# Substitutions at a nanobody interface with a cofactor biosynthesis protein

The target was a bacterial dinitrogenase iron-molybdenum cofactor biosynthesis protein.

Target sequence: MKVAVGVNDAGMIASHLGKTKIFLIFSKVGDEVSFVDRRVTDGQHTNHIIDDINDCDAVISGKIGAGMVESLKKINIEAVIQEDIADPFEAVESMKV

Starting nanobody, numbered sequentially: EVQLVESGGGVVQPGGSLRLSCAASGFTLSDYDMYWYRQAAGIERELIASIVLGALTLYVDSVKGRFTISRDNSENTMYLQMNSLRAEDTGLYYCAAIPRDKPTKHAEDADYWGQGTLVTVSS

This is the structural model for those sequences.
Amino acid sequence: MKVAVGVNDAGMIASHLGKTKIFLIFSKVGDEVSFVDRRVTDGQHTNHIIDDINDCDAVISGKIGAGMVESLKKINIEAVIQEDIADPFEAVESMKV
Amino acid sequence: EVQLVESGGGVVQPGGSLRLSCAASGFTLSDYDMYWYRQAAGIERELIASIVLGALTLYVDSVKGRFTISRDNSENTMYLQMNSLRAEDTGLYYCAAIPRDKPTKHAEDADYWGQGTLVTVSS
């Protein structure tokens, strides 16, 4: 399972997916969580979020708009709203998969 | 101009420790996302440890709790402390660097790579 986490410049979970330019990519297999990639957009893509994570199974972020949730669902990406955990690794660990 | 040079590899028994160094020249190491990769014989190179976004350290599951990535900005050098070494840790260890703000879709597409330092864990 590949999980994208939208993060701010300090590496903590971003408050809004729609303004996120940095993704940390994790692999989760049961309780085993590995960091596998880091993606930063060039700011030139109009739909950069979908393009940056289209190979992932889930995305974790703070707020995610209902339209974005529907768009992600259409490409089989689960949208996970996380407002309690700021650390990206901890957030991936706490996912129920 | 820009160079990364790994050192500290060697032969060690299972359960032993090694400390790898990655000395950077031509750039300020703290302005970059920094990575350690390893490549075992017959296997593709794999990311194992990272320092990203200034100070966030991240690992693959197989090395968590055993390996610690760190850096010394005054020496412009990154380190990998490897403890409780196992035979499967045998391989060629590379450091790599990407400017923190550079748009890069995959960390493996790093701009700068070292030539590697060999770690052999054998009894």

All structures and changes in binding described here were predicted by computation, not measured.

## CDR2 and the middle of CDR3

The first variant, S50I, came out far behind the starting design in the prediction. In the binder's CDR2, S50 had rested against F35 on a target strand, but with isoleucine the nanobody could not be placed reliably. A hydrophobic group usually suits an aromatic neighbour, so the likely problem was too little room for a branched side chain. The starting design remained the reference.

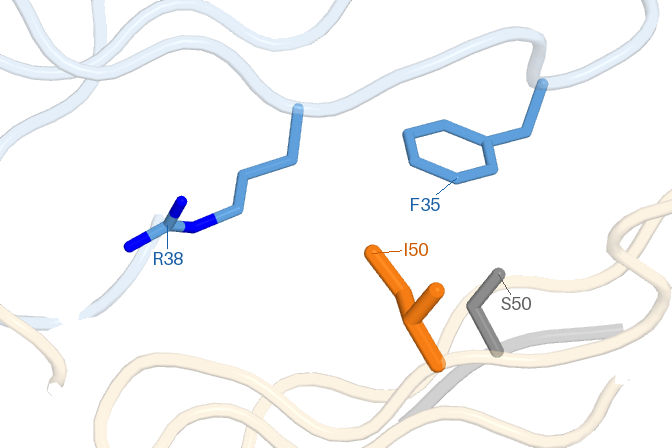
S50I beside target F35 and R38, with the old side chain gray, the new one orange and target residues blue. In every panel, a dashed line is a polar contact in that particular model; the text counts only contacts that most of the models share.

D101F, in CDR3, made predicted binding stronger. The aspartate had only grazed target V40, whereas the phenylalanine lay against target D9 and I22. Binder D33 also gained packing against its salt-bridge partner, target R38. The ring probably helped by covering the hydrophobic I22 side chain while removing a negative charge near the acidic D9. This variant became the reference.

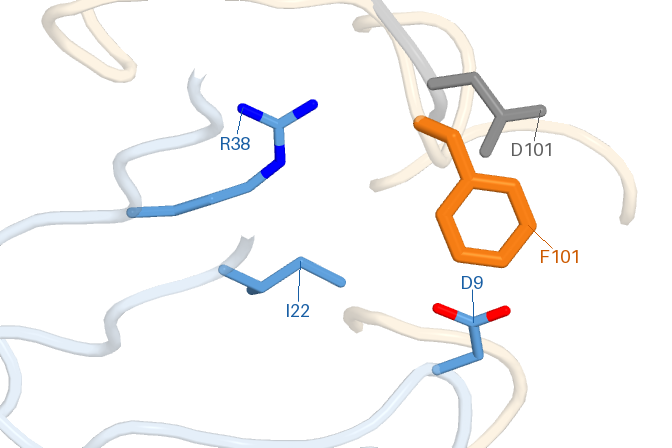
D101F with target D9, I22 and R38.

With L56H/F101S, predicted binding was much weaker. Binder residue 56 moved from target G11 to P88, and S101 gave up the ring's contacts for a marginal touch on target V40. Hydrogen bonds from binder P99 to target R38 and from binder K105 to target D51 also disappeared. Losing the ring plausibly contributed, although the more polar histidine may have carried its own cost.

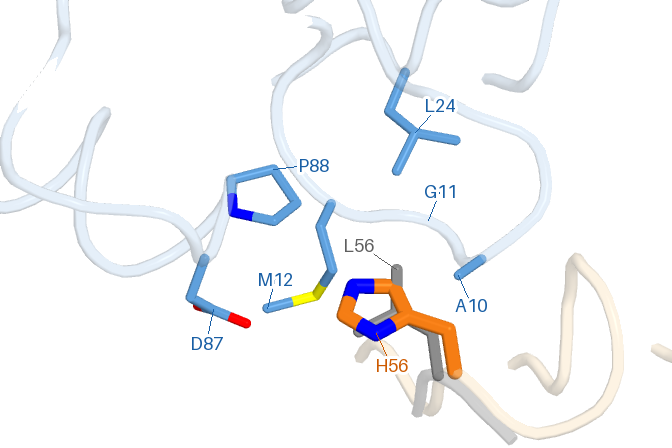
L56H near target G11, M12 and P88.

K105R left predicted binding about the same. The lysine had formed a hydrogen bond to the backbone of target D51 and a salt bridge with target D52. Arginine kept both and added a bridge to target D55, but also lay against the positively charged target R39. Repulsion may have offset the new attraction, and the reference kept its lysine.

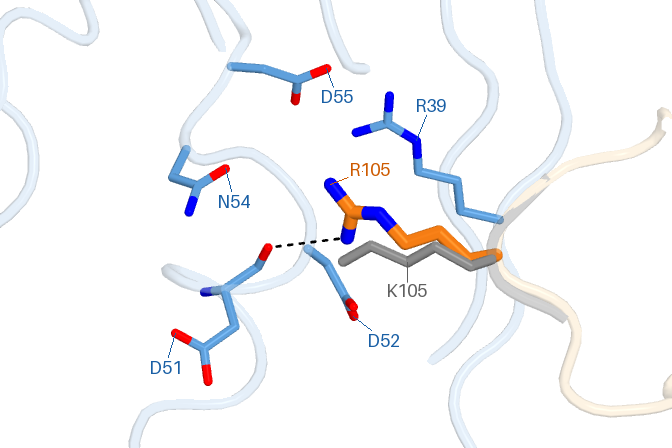
K105R among target R39, D51, D52 and D55.

L53P/F101G/K105R fell far behind in the prediction, with no dependable binding pose. Binder L53 had contacted target G11 and I22, and F101 had shared I22, so two hydrophobic contacts to one patch were altered together. Proline and glycine could also have disturbed the loop conformations. Since K105R alone had been neutral, the other two substitutions were the likelier causes.

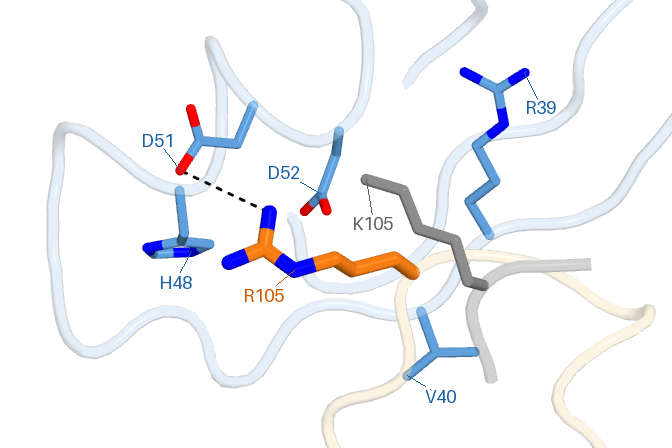
K105R with target R39, V40, D51 and D52.

## The target strand around F35 and the neighbouring loops

Y59F came out level with the reference in the prediction and was not kept. Binder residue 59 paired with target F35 through a hydrogen bond between their backbones, which phenylalanine preserved. The tyrosine hydroxyl therefore seemed dispensable. Binder K105 lost its hydrogen bond to target D51 without an evident penalty.

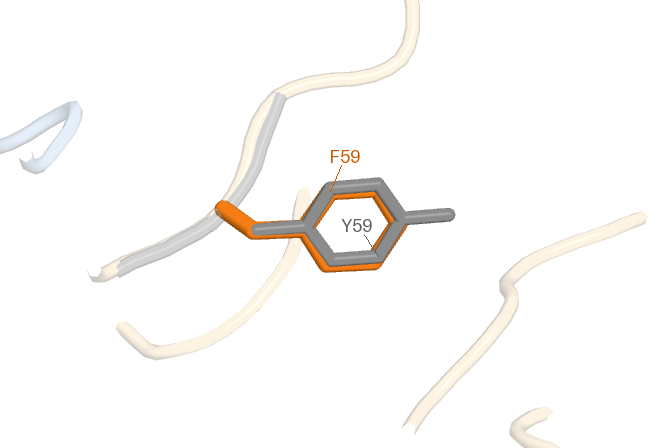
Y59F, with no target residue close enough to be drawn.

Y59W/F101E weakened predicted binding. W59 retained the backbone bond and reached target F89. Binder L58 also gained contact with F89, while binder K64 left it for a salt bridge with target E93. E101, however, lost the packing on target D9 and I22 and scarcely reached V40. It resembled the original aspartate, suggesting again that an acid suited this patch poorly, though the tryptophan's effect was not isolated.

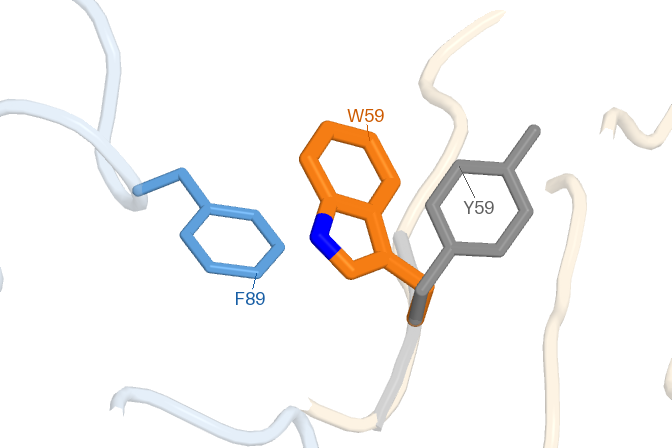
Y59W beside target F89.

For Y35K/L56I/K102R, the model predicted much weaker binding and gave no trustworthy complex. Binder Y35 had been at the edge of contact with target R38, L56 had rested on target G11, and K102 had bonded to R38 through its backbone. A new positive charge near that arginine, or altered branching at position 56, could have been responsible.

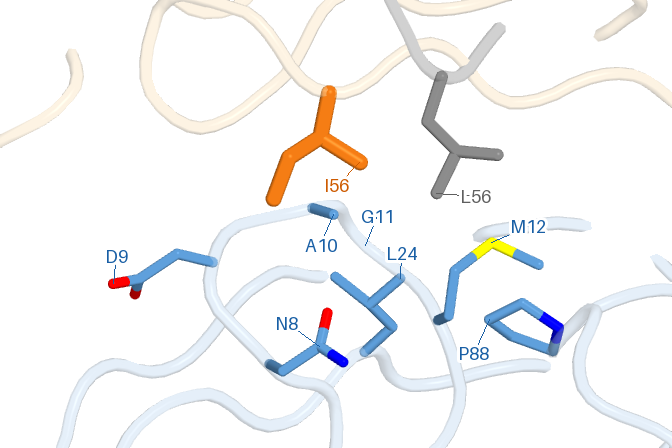
L56I near target A10, G11, M12 and P88.

L53R/A107N came out far behind in the prediction. L53 had covered target G11 and I22, and the backbone of A107 had bonded to target D37. The variant's pose was too uncertain to reveal new contacts. Arginine was probably a poor match for a nonpolar patch, and asparagine may have crowded the site occupied by the small alanine.

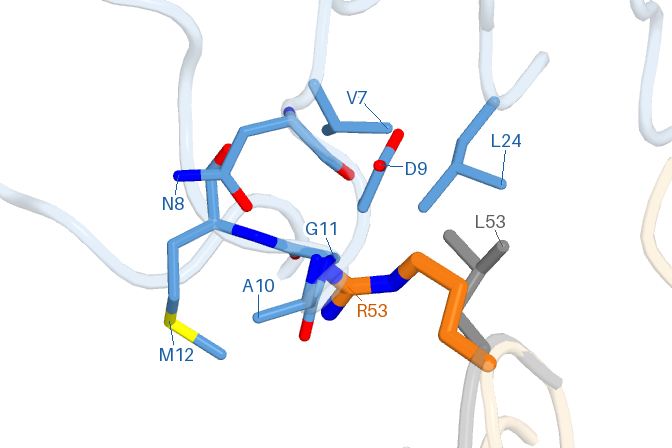
L53R laid onto the reference pose, near target V7, D9, G11 and L24.

## CDR3 along target residues 37 to 42

V52I/I98L/T104V gave stronger predicted binding. Binder V52 had hardly reached target L24, but the larger I52 settled against target F35. L98 turned a glancing contact with target R38 into packing. V104 lost the threonine's hydrogen bond to R38 but kept the backbone pairing with target V40. Nearby, binder P103 gained packing on target V40 and binder K105 on target R39, while binder D33 lost its packing on R38.

These modest changes in shape appeared to improve the fit enough to outweigh a lost hydrogen bond, although no single substitution could be credited. All three entered the reference.

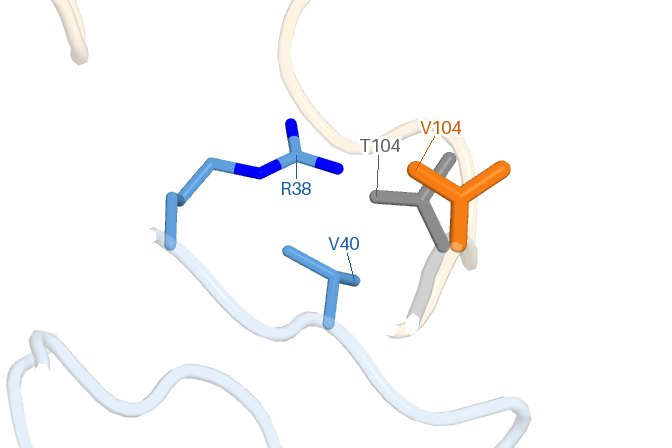
T104V with target R38 and V40.

P103L made predicted binding weaker. Both side chains lay against target V40, T41 and D42, so the contacts did not explain the difference. Proline restricts backbone rotation and may have held the neighbouring binder residues in position for their hydrogen bonds.

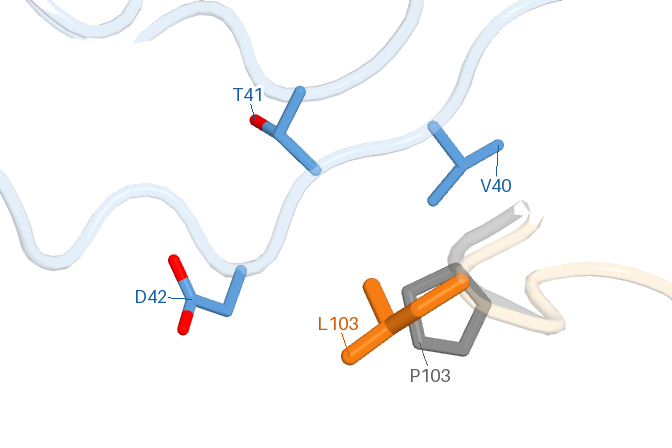
P103L beside target V40, T41 and D42.

Y59K/F101R/H106W finished far behind the reference in the prediction, and its placement on the target was unresolved. It exchanged the ring on target D9 and I22 for a positive charge near target R38, and replaced the histidine bonded to target D37 with a bulkier group. It also removed the aromatic side chain at binder position 59. Any of these could have contributed.

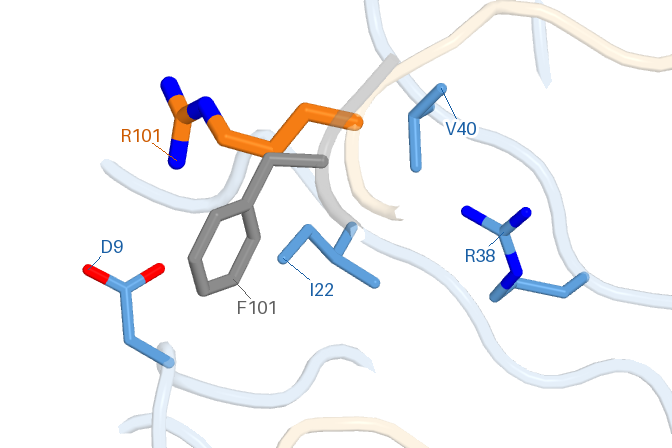
F101R among target D9, I22, R38 and V40.

P99R/K105R came out ahead in the prediction. Binder residue 99 only brushed target R38, before and after. R105 preserved the lysine's packing on target R39 and its bond to the target D51 backbone. It traded packing on target D52 for a salt bridge with D55, despite the like charge of R39 nearby.

That bridge was a plausible benefit, but K105R alone had been neutral in an earlier reference. The gain could therefore have depended on the altered background or on an effect of P99R on loop shape. Both substitutions were carried forward.

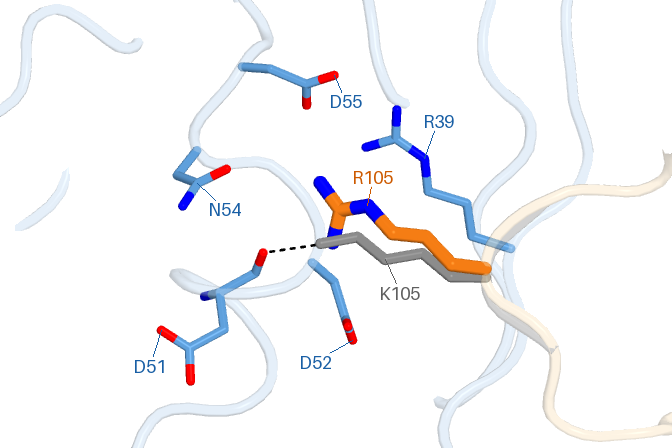
K105R with target R39, D51, D52 and D55.

R100T made no appreciable difference to predicted binding. The arginine had only skirted target R38, and threonine made no persistent contact, suggesting that this side chain contributed little. The reference retained R100.

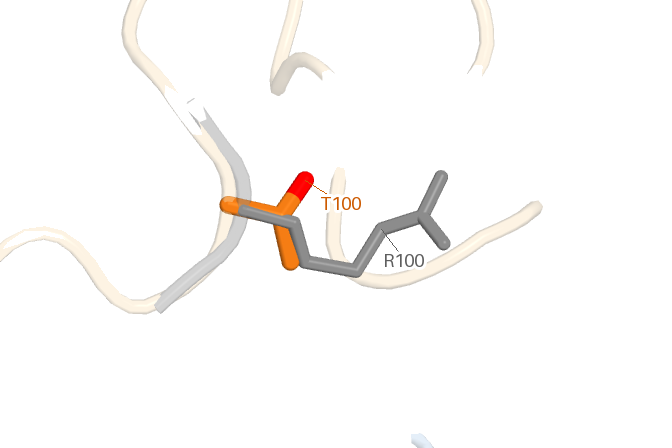
R100T, with no target residue near enough to be shown.

With Y59L/R105I/H106Q, predicted binding became much weaker, and no reliable pose emerged. Isoleucine could not reproduce the arginine's salt bridge to target D55, and glutamine may not have matched the histidine's bond to target D37. Leucine could in principle keep the backbone pairing with target F35, but its effect could not be separated from the others.

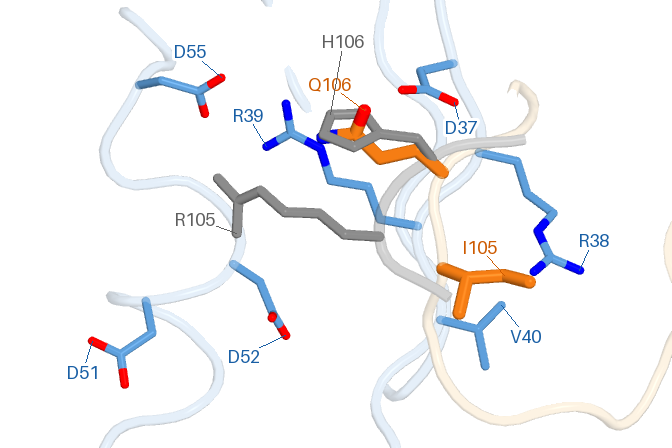
R105I and H106Q laid onto the reference pose, near target D37, R39, D51 and D55.

## The surface around target I22 and F35

L98I/F101G dropped far behind in the prediction, leaving the binding geometry uncertain. It reversed the substitution that had brought binder residue 98 against target R38 and removed the side chain covering target D9 and I22. Lost packing and a more flexible CDR3 were both reasonable explanations.

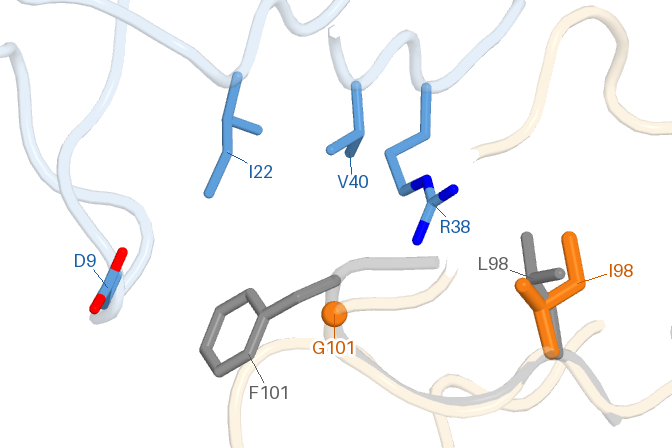
F101G and L98I laid onto the reference pose, with target D9, I22, R38 and V40.

S50F/K102Y gave much weaker predicted binding, without a well-defined complex. Binder S50 had touched target F35, while K102 had bonded to target R38 through its backbone. Together with S50I, this result suggested that position 50 had little room for bulk, although the tyrosine may also have interfered.

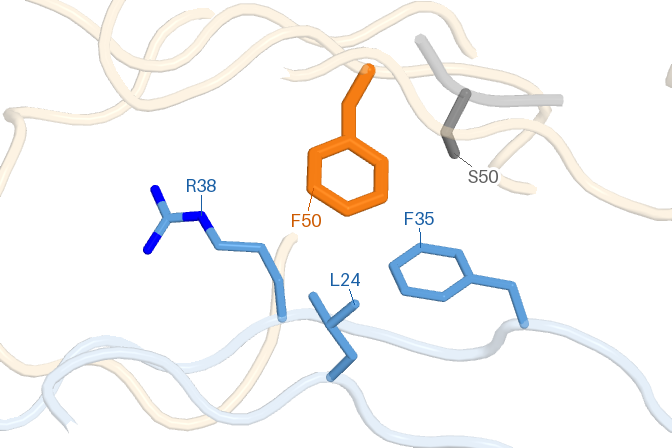
S50F beside target L24, F35 and R38.

L53I/F101G trailed the reference by a wide margin in the prediction and could not be positioned with confidence. Isoleucine preserved hydrophobicity at the position facing target G11 and I22, but moved the branch closer to the backbone. Every variant containing F101G had fared similarly, so this one revealed little about L53I itself.

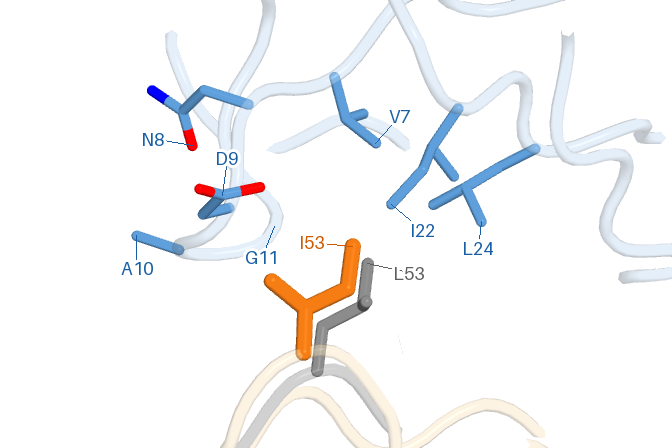
L53I near target D9, G11, I22 and L24.

For L56I/F101H/A107P, predicted binding was much weaker, and the model found no convincing pose. Histidine offered a smaller, more polar ring to target I22. Proline lacks an amide hydrogen and may have broken the backbone bond from binder residue 107 to target D37, while L56I reshaped the side chain facing target G11. Their separate costs remained unknown.

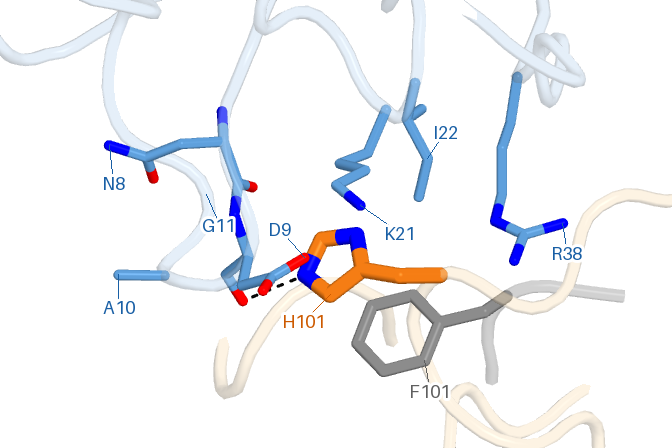
F101H among target D9, K21, I22 and R38.

## The interface as a whole

The best design carried V52I/I98L/P99R/D101F/T104V/K105R. Its predicted binding was much stronger than that of the starting nanobody, and its interface was modelled with confidence.

Final sequence: EVQLVESGGGVVQPGGSLRLSCAASGFTLSDYDMYWYRQAAGIERELIASIILGALTLYVDSVKGRFTISRDNSENTMYLQMNSLRAEDTGLYYCAALRRFKPVRHAEDADYWGQGTLVTVSS

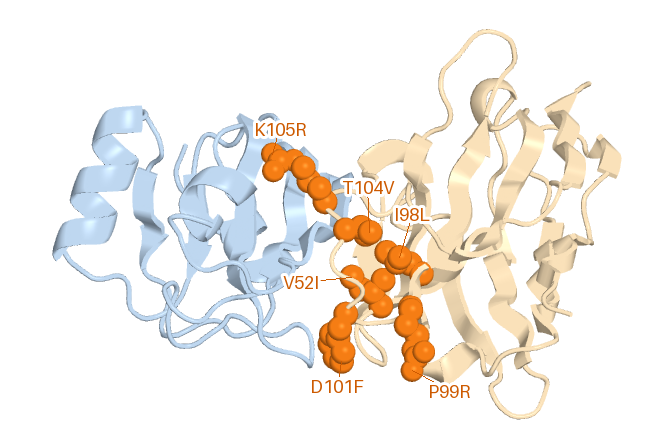
The final complex, with the target pale blue, the binder pale orange and side chains that differ from the start shown as orange spheres.

The predictions favored hydrophobic cover for the target surface around D9, G11 and I22, supplied by binder F101, L53 and L56. Phenylalanine at 101 had the clearest support, since it was the only substitution to improve predicted binding on its own. Around target F35, the favored arrangement was a small serine at binder position 50 among the nonpolar L47, I52 and L58. Binder position 59 paired through its backbone and accepted either tyrosine or phenylalanine.

Along target D37 to D42, the preferred binder made backbone hydrogen bonds from K102, V104 and A107, with proline at 103 and leucine at 98 providing packing. Polar side chains completed the interface: binder D33 paired with target R38, binder H106 with target D37, and a long, positive side chain at binder position 105 with the target's acidic D51 to D55 region.

The predictions disfavored bulk at binder position 50 and leucine in place of P103. They also went against every variant that replaced binder F101, L53, L56, H106 or A107, although those replacements always came with other substitutions. Overall, they favored preserving the backbone pairing and extending packing from positions that had made only marginal contact.